# Swapping side chains on a minibinder for a fimbrial chaperone

The target was a fimbrial chaperone protein from Enterobacteriaceae: MKHSIIAVSVFSSVLMSTGAYAANEDAGILEITGKVVGTTCAFIGGSTAEINLNEIGADKLDSLTVGKSYDALEASTPVPLKVKCNNDSAPTISFSTTQFDGNDITLNNGSAKGVGFAVYYGDTKTQVDPQAGVKLTPTGNGEYTLNFIARYARAEGASVIPGDVKSTLTMTVVTD

The starting binder was: SNFEFELEIEIGNFYFHLYVDDDLFKIRIAIKIGKFEFELVIKLYRRRGKWYFTAFLGIYRRN

Structure prediction before any mutation:
């Protein structure tokens, strides 16, 4: 008669100690509200845009150095803001600096802690600097399509706490 | 801008990032010491034809 005594108490102890986290609840929304100063430029269509990012595990963000973005996940404005200007000079996009931290990461108005968005204009190689703003390139016809890209980023905090990541940016189209 | 240069170095507990274009000079330096992370962000940027300087010091205690 064969007796097989396998996986007695050790498996039970290991399984009880694993304590799985549900780490996929950090869905992200970046809302962009546009304004125009003066009468030289105007939005065509809407003046607001929204970027929705897929959920990401808090553990992916917690391991990042403060100020770094998670570069494997991004989203762009699905309906870009469009601006028409009636002069030769390309406008500048100015941002409210109070909506960013010292690492140029957006403040989070959602329930998550230690997380925000890194924001990029056009290509993803250079993070938007809210103090310098974005100089647009002349298009020849005075029309500008404003595409933004967002990535999750590690903000200040002892750790990342799961929750909603929601930020609002105010951008202002300024003519020189 | 016509000019752009970027250098990023991360070695152990030390981080350095330099970004330069015609309108922005930005340095970020960070170091982890024990539970603490220290960072310095220095910017020299041009806006509306004028140059501005800012510095930010961050000190964080991590779990």
């Amino acid at each position: 008669m064969k007796h097989s005594i396998i996986a007695v108490s050790v498996f039970s102890s290991v399984l009880m100690s694993t304590g799985a986290y549900a780490a996929n609840e950090d869905a992200g929304i970046l809302e962009i509200t546009g304004k125009v100063v003066g009468t030289t430029c105007a939005f065509i269509g809407g003046s607001t845009a929204e970027i929705n990012l897929n959920e990401i595990g808090a553990d992916k963000l917690d391991s990042l150095t403060v100020g770094k973005s998670y570069d494997a996940l991004e989203a762009s404005t699905p309906v870009p803001l469009k601006v028409k200007c009636n002069n030769d000079s390309a406008p500048t996009i100015s941002f409210s600096t109070t909506q960013f931290d010292g690492n140029d990461i957006t403040l989070n108005n959602g329930s998550a802690k230690g997380v925000g968005f890194a924001v990029y204009y056009g290509d993803t190689k250079t993070q938007v600097d809210p103090q310098a703003g974005v100089k647009l390139t002349p298009t020849g016809n005075g029309e500008y399509t404003l595409n933004f890209i967002a990535r999750y980023a590690r903000a200040e905090g002892a750790s990342v706490i799961p929750g909603d990541v929601k930020s609002t940016l105010t951008m202002t189209v300024v003519t020189d | 801008s016509n000019f752009e240069f970027e250098l990023e170095i991360e070695i152990g507990n030390f981080y350095f990032h330099l970004y330069v274009d015609d309108d922005l000079f930005k340095i970020r330096i960070a170091i982890k010491i024990g539970k603490f992370e220290f960072e310095l962000v220095i910017k020299l940027y041009r806006r509306r034809g004028k140059w501005y300087f800012t510095a930010f010091l961050g000190i964080y205690r991590r779990n």

Every structure and outcome here is a computer prediction of the interface, and none was measured in a lab.

Step 1. The binder took two swaps, L to I at position 24 and F to V at position 56. L24 had rested against the target's D129, and F56 against its G102. In summary, the prediction was a setback, and the starting binder remained the working design. The variant had no reliable placement on the target. Both new side chains branch close to the backbone and may have lacked the shape to reach those partners.

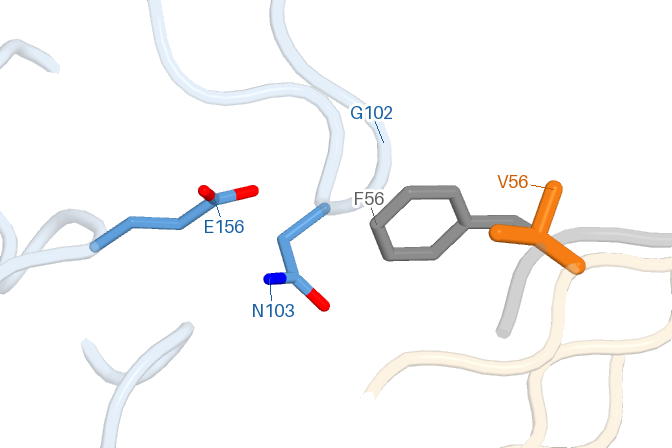
F to V at position 56, laid onto the earlier pose, with the old side chain gray, the new one orange and target G102, N103 and E156 blue. Throughout, dashed lines are the polar contacts of just the one model drawn; the text goes by what most predictions agree on, which may be fewer bonds.

Step 2. The swaps were Y to F at position 19, E to R at position 37 and F to R at position 56. The old residues had touched the target's T126, V66 and G102, respectively. With these in place, predicted binding was weaker than for the working design. No dependable pose emerged. Two long, positive side chains on neighboring strands may have suited that uncharged pair, V66 and G102, poorly.

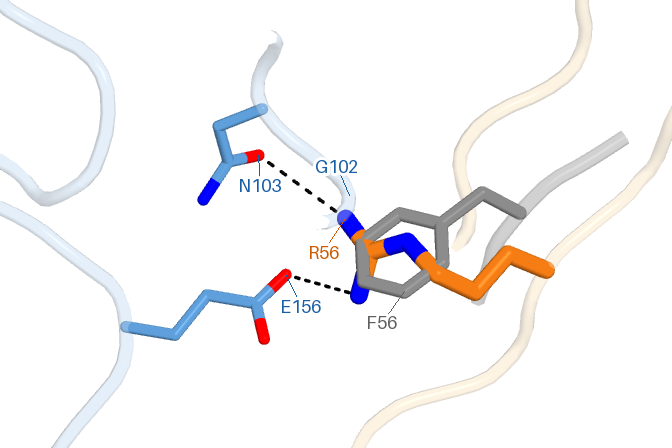
F to R at position 56, with target G102, N103 and E156.

Step 3. Next came E to S at position 37 and R to F at position 61. E37 had leaned on the target's V66, while R61 only grazed its A158. The modeled interface was likely worse than the working design's. The binder's placement was uncertain, so no new contacts could be read. Serine may have been too short to replace glutamate, though either swap could have been responsible.

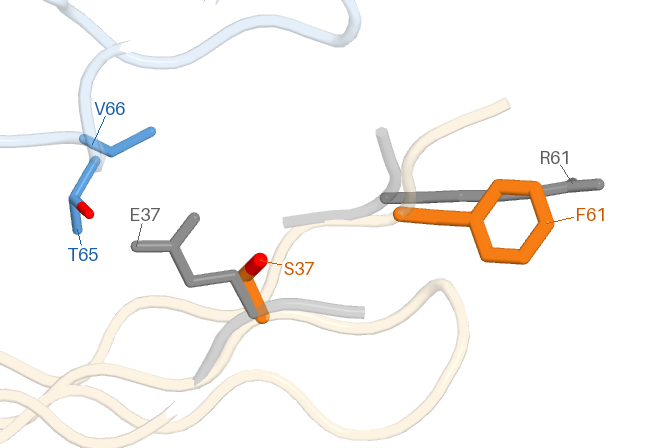
R to F at position 61 and E to S at position 37, laid onto the earlier pose, with target T65 and V66.

Step 4. This step paired H to Y at position 17, in the second strand, with F to Y at position 36, in the fourth. Neither old residue had kept contact with the target. For the binder carrying both, predicted association was favored over the working design, and the swaps were kept. Neither tyrosine made a lasting contact, so the contacts did not explain the gain.

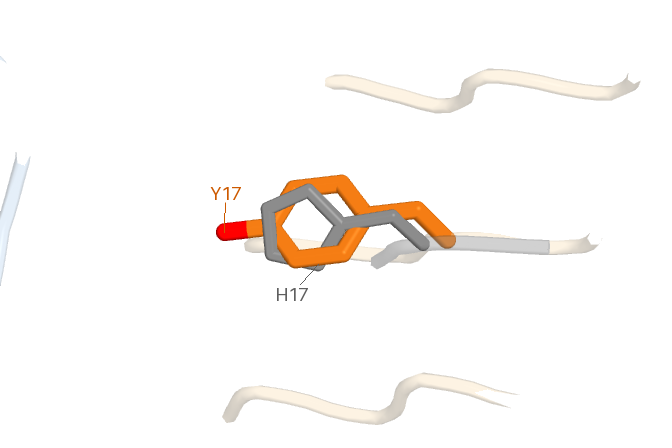
H to Y at position 17, with no target residue near enough to draw.

Step 5. A single swap, T to R at position 54, changed a fifth-strand residue that had just brushed the target's Q131. When modeled, it appeared to enhance binding, and it joined the working design. R54 now lay against Q131, binder R47 hydrogen-bonded to that residue's backbone, and binder K32 settled onto target T65. Arginine's length probably bridged a gap that threonine could not.

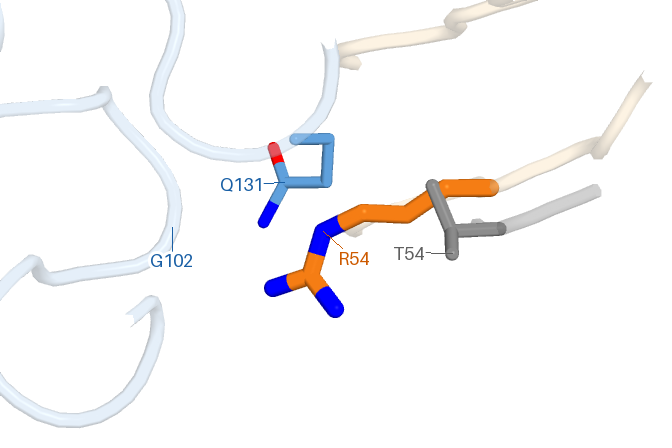
T to R at position 54, with target G102 and Q131.

Step 6. The swap was F to T at position 56, where the ring had covered the target's G102. The computed result was a large setback, and phenylalanine stayed. T56 found no steady partner, and binder R28 lost a hydrogen bond to target N103. Glycine has no side chain, leaving backbone on which a flat ring can lie, and a small, branched threonine probably could not fill that space.

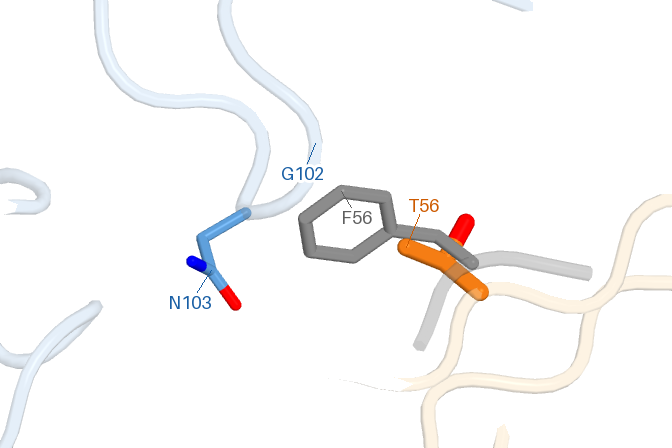
F to T at position 56, with target G102 and N103.

Step 7. Here the swap was L to M at position 24, in the third strand. The leucine had sat against the target's D129 and A132. With methionine in place, predicted binding was far weaker than for the working design, and the binder could not be placed with confidence. Both residues are hydrophobic, which suggested that leucine's compact, forked shape mattered more than greasiness alone.

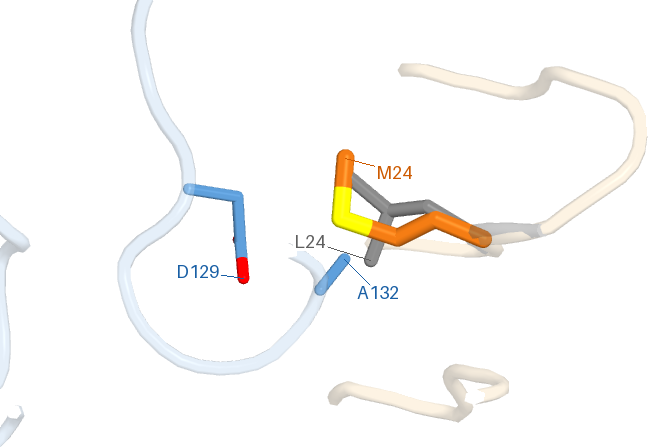
L to M at position 24, laid onto the earlier pose, with target D129 and A132.

Step 8. The next swap, A to I at position 55, replaced a fifth-strand residue with no regular target contact. The predicted interface was likely better than the working design's, and isoleucine was carried forward. I55 also stayed off the target, but binder Y15 came to rest on target K68 and binder R48 hydrogen-bonded to target S94. Isoleucine favors strands, so it may have helped indirectly by steadying the sheet.

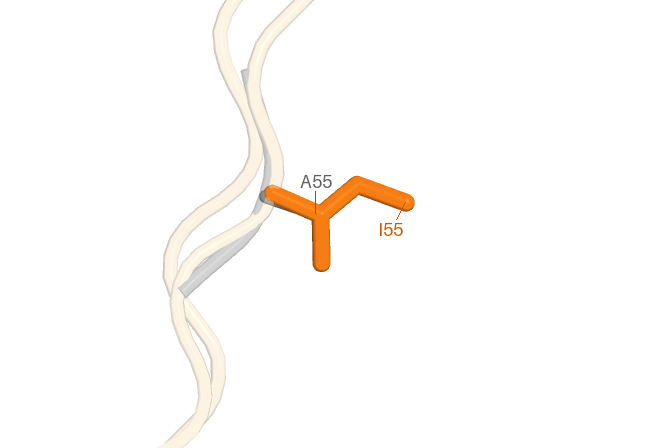
A to I at position 55, with no target residue close enough to show.

Step 9. Three swaps came together: I to L at position 27, E to L at position 37 and F to H at position 56. I27 had no steady target partner, E37 had touched target T65 and V66 and hydrogen-bonded to the V66 backbone, and F56 had covered target G102. For this variant, modeled association was strongly disfavored relative to the working design. L27 remained out of contact and H56 still covered G102, but L37 kept only T65. Hydrogen bonds from binder R48 and Y60 to target S94 and N103 also went. Losing glutamate's hold on V66 was a plausible cause, though not an isolated one.

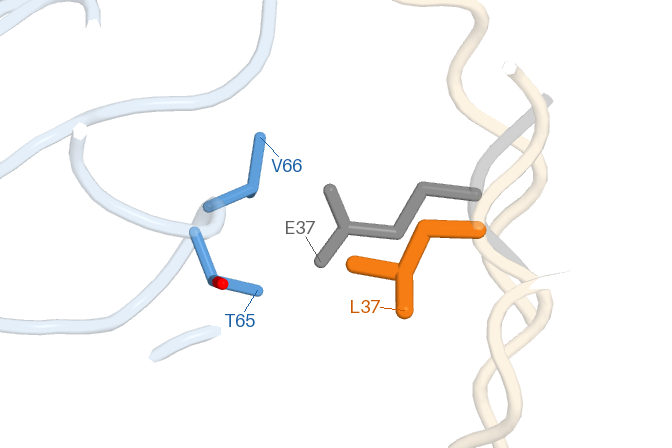
E to L at position 37, with target T65 and V66.

Step 10. The swaps were K to R at position 26, Y to T at position 45 and R to K at position 61. K26 had formed a salt bridge with target D104, Y45 had lain across target Q131 and A132, and R61 had skimmed target G157 and A158. In the model, the combination appeared to impair binding severely, and it was dropped. No trustworthy pose remained. Removing the broad tyrosine ring was the biggest chemical change, but the two charge-preserving swaps could not be cleared.

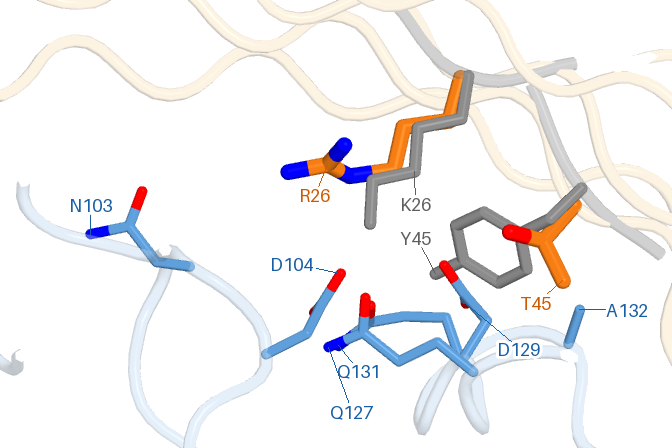
K to R at position 26 and Y to T at position 45, laid onto the earlier pose, with target residues including D104, D129, Q131 and A132.

Step 11. This step combined Y to E at position 15 with Y to L at position 60. Y15 had rested on target K68, while Y60 had touched target V66 and E156 and hydrogen-bonded to target N103. The prediction amounted to a major setback, so both tyrosines stayed. The pose was too uncertain to show whether E15 paired with the lysine. Leucine's side chain cannot hydrogen-bond, which may have contributed.

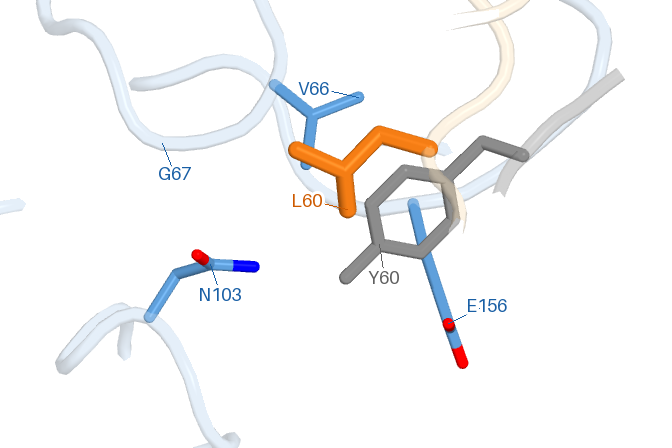
Y to L at position 60, laid onto the earlier pose, with target V66, G67, N103 and E156.

Step 12. Two loop residues changed, D to F at position 23 and R to A at position 62. D23 had grazed target A132 and K135. R62 had hydrogen-bonded to the backbone of target D62 and L64, close to the like-charged target R154. With both swaps in place, computed binding was far weaker than for the working design. F23 leaned on K135, while A62 merely brushed target A158. Binder F56 and Y60 gained some packing, but Y60 and N63 lost hydrogen bonds. The lost bonds near the binder's tail probably outweighed any relief from charge repulsion.

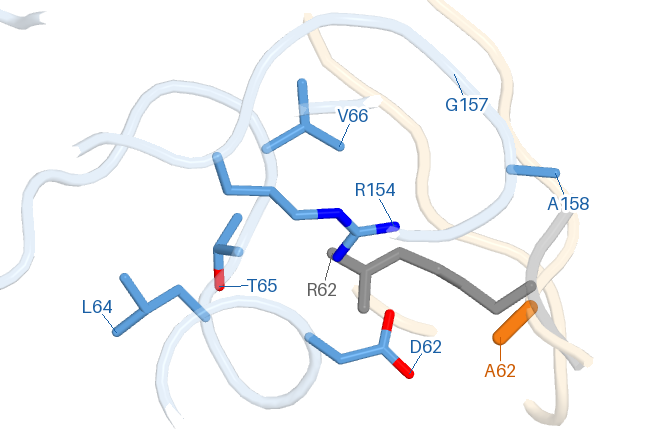
R to A at position 62, with target residues including D62, L64, R154 and A158.

Step 13. The swaps were L to M at position 24, R to M at position 28 and R to S at position 61. L24 had touched target D129 and A132, R28 had lain on target G67, and R61 had skimmed target G157 and A158. The modeled interface was likely much worse than the working design's. The binder shifted, with M24 out of contact and M28 and S61 only glancing off the target, and K26 lost its salt bridge to target D104. M24 had already fared badly alone and may have been enough to explain this.

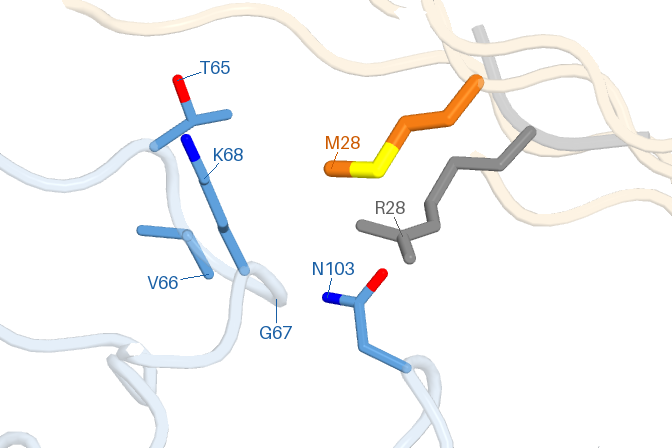
R to M at position 28, with target T65, V66, G67, K68 and N103.

Step 14. Next were E to V at position 8 and R to L at position 46. E8 had made a salt bridge with target K68, and R46 had scarcely reached target Q131 and A132. For the binder carrying these, predicted association was disfavored relative to the working design. V8 had no steady partner, L46 only grazed A132, and binder Y15, E37 and R48 lost contacts. Removing a negative charge beside K68 may have loosened that edge of the interface.

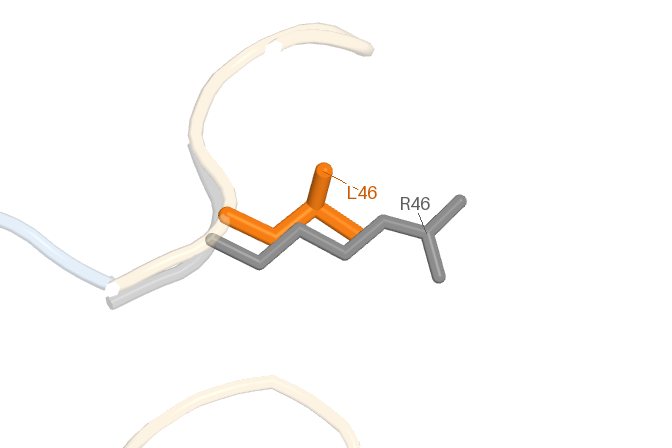
R to L at position 46, with no target residue within drawing range.

Step 15. This step made three swaps: E to T at position 39, G to K at position 49 and F to H at position 56. E39 had hydrogen-bonded to target N103, the loop residue G49 had no lasting contact, and F56 had covered target G102. Modeled together, they appeared to enhance binding, and all were kept. T39 met target V66, K49 brushed target D176, and H56 stayed over G102 while hydrogen-bonding to target E156. Binder D23 gained a salt bridge as E8 lost one. A ring that could also hydrogen-bond probably suited this spot, although no swap could be credited alone.

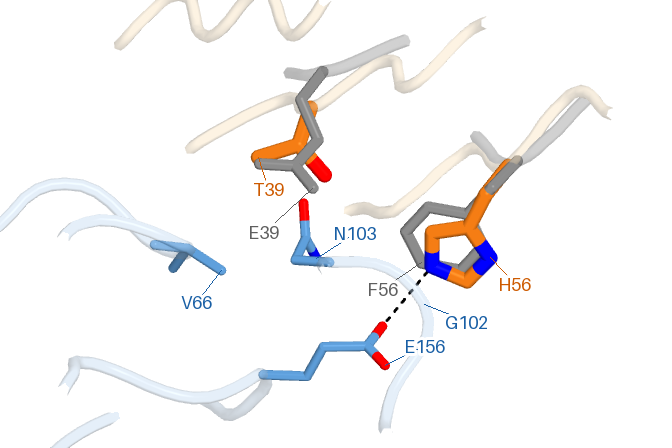
F to H at position 56 and E to T at position 39, with target V66, G102, N103 and E156.

Step 16. The swaps were Y to N at position 60 and N to F at position 63. Y60 had touched target V66, E156 and G157, hydrogen-bonding to E156, while N63 had grazed target A158 and S159. The predicted verdict was an improvement, and both entered the working design. N60 still touched V66 and E156 and now hydrogen-bonded to the G157 backbone, while F63 hardly met S159. Binder R61 gained a backbone hydrogen bond to target R154, K32 bonded to target T65, and E8 regained its salt bridge, though D23, V41 and R62 lost contacts. The smaller asparagine may have let the fifth strand settle closer to the target's loop.

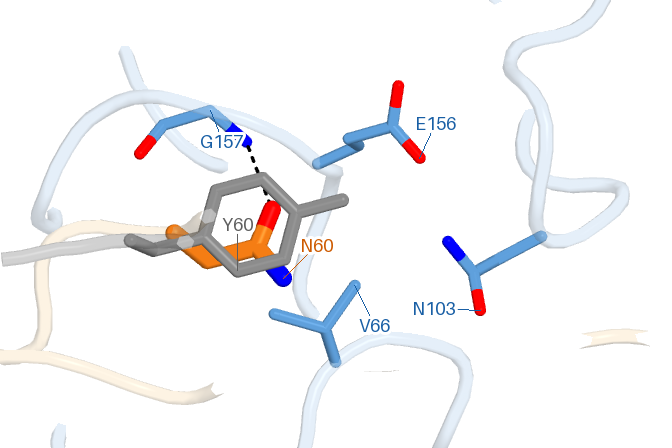
Y to N at position 60, with target V66, N103, E156 and G157.

Step 17. Two third-strand residues changed, K to R at position 26 and R to Q at position 28. K26 had formed salt bridges with target D104 and D129. R28 had touched target G67 and N103 and hydrogen-bonded to the G67 backbone. With these swaps in place, expected binding was about the same, and the working design stayed unchanged. R26 kept the D104 bridge and bonded to the N103 backbone, Q28 bonded to the backbone of target V66, and binder K32 let go of target T65. The gains and losses seemed to cancel.

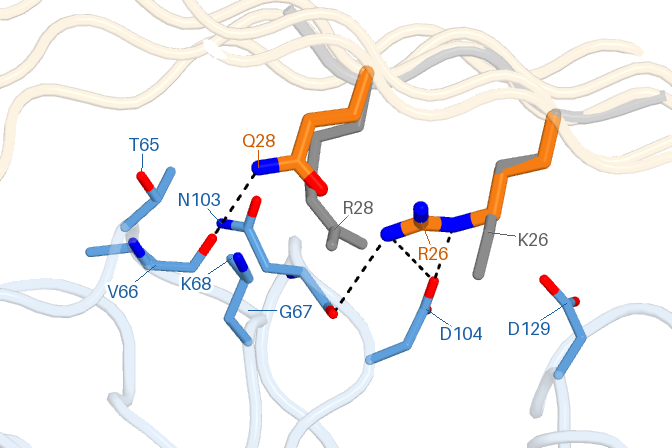
R to Q at position 28 and K to R at position 26, with target residues including V66, G67, N103, D104 and D129.

Step 18. The swaps were E to D at position 37, R to Y at position 47 and R to K at position 61. E37 had held target T65 and V66, R47 had brushed target S94 and Q131, and R61 had lain along target A158 and S159, its backbone bonding to target R154, G157 and S159. The computed interface was likely worse than the working design's, and the swaps were dropped. In a shifted pose, Y47 touched and hydrogen-bonded to S94, but D37 kept only its packing against V66 and K61 just grazed A158. The losses at positions 37 and 61 probably cost more than the new contacts returned.

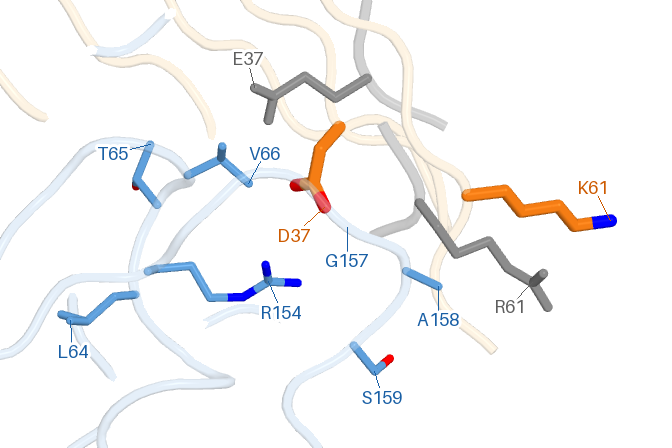
R to K at position 61 and E to D at position 37, with target residues including T65, V66, R154, A158 and S159.

The best design overall came from step 16 and was predicted to bind far better than the start: SNFEFELEIEIGNFYFYLYVDDDLFKIRIAIKIGKYEFTLVIKLYRRRKKWYFRIHLGINRRF

It carried Y17, Y36, T39, K49, R54, I55, H56, N60 and F63, and its interface was modeled with confidence.

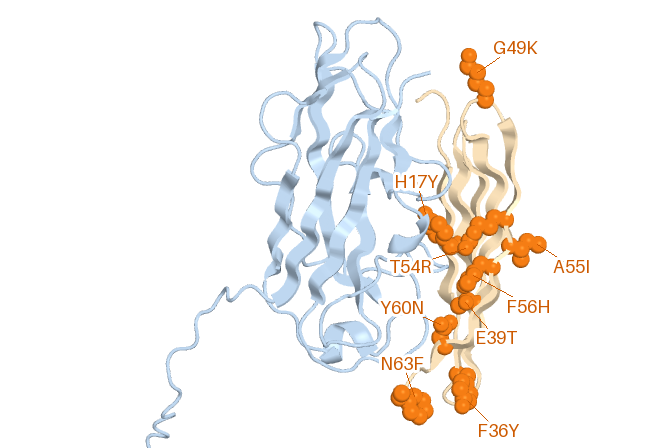
The whole final complex, with the target pale blue, the binder pale orange and the side chains that differ from the start as orange spheres.

For this target, the predictions favored a binder whose strands laid mostly polar side chains across several target loops. The target's stretch from T65 to K68 was met by acidic E8 and E10, the ring of Y15, and long hydrogen-bonding residues at binder positions 28, 32 and 37. The target's D104 and D129 called for positive charges at binder positions 26 and 43. Nearby, leucine at 24, tyrosine at 45 and arginine at 54 covered the patch formed by target D129, Q131 and A132.

Over target G102, the predictions favored a flat ring at binder position 56, with histidine also reaching target E156. Along the target's stretch from R154 to S159, they favored a hydrogen-bonding side chain at binder position 60, followed by arginines at 61 and 62. Residues off the interface, such as isoleucine at 55, counted too.

The clearest things to avoid were methionine at binder position 24 and threonine at 56, each a large predicted loss by itself. Every variant that replaced binder E37 or R61 also fell behind, even with the charges preserved, though those swaps always came with others.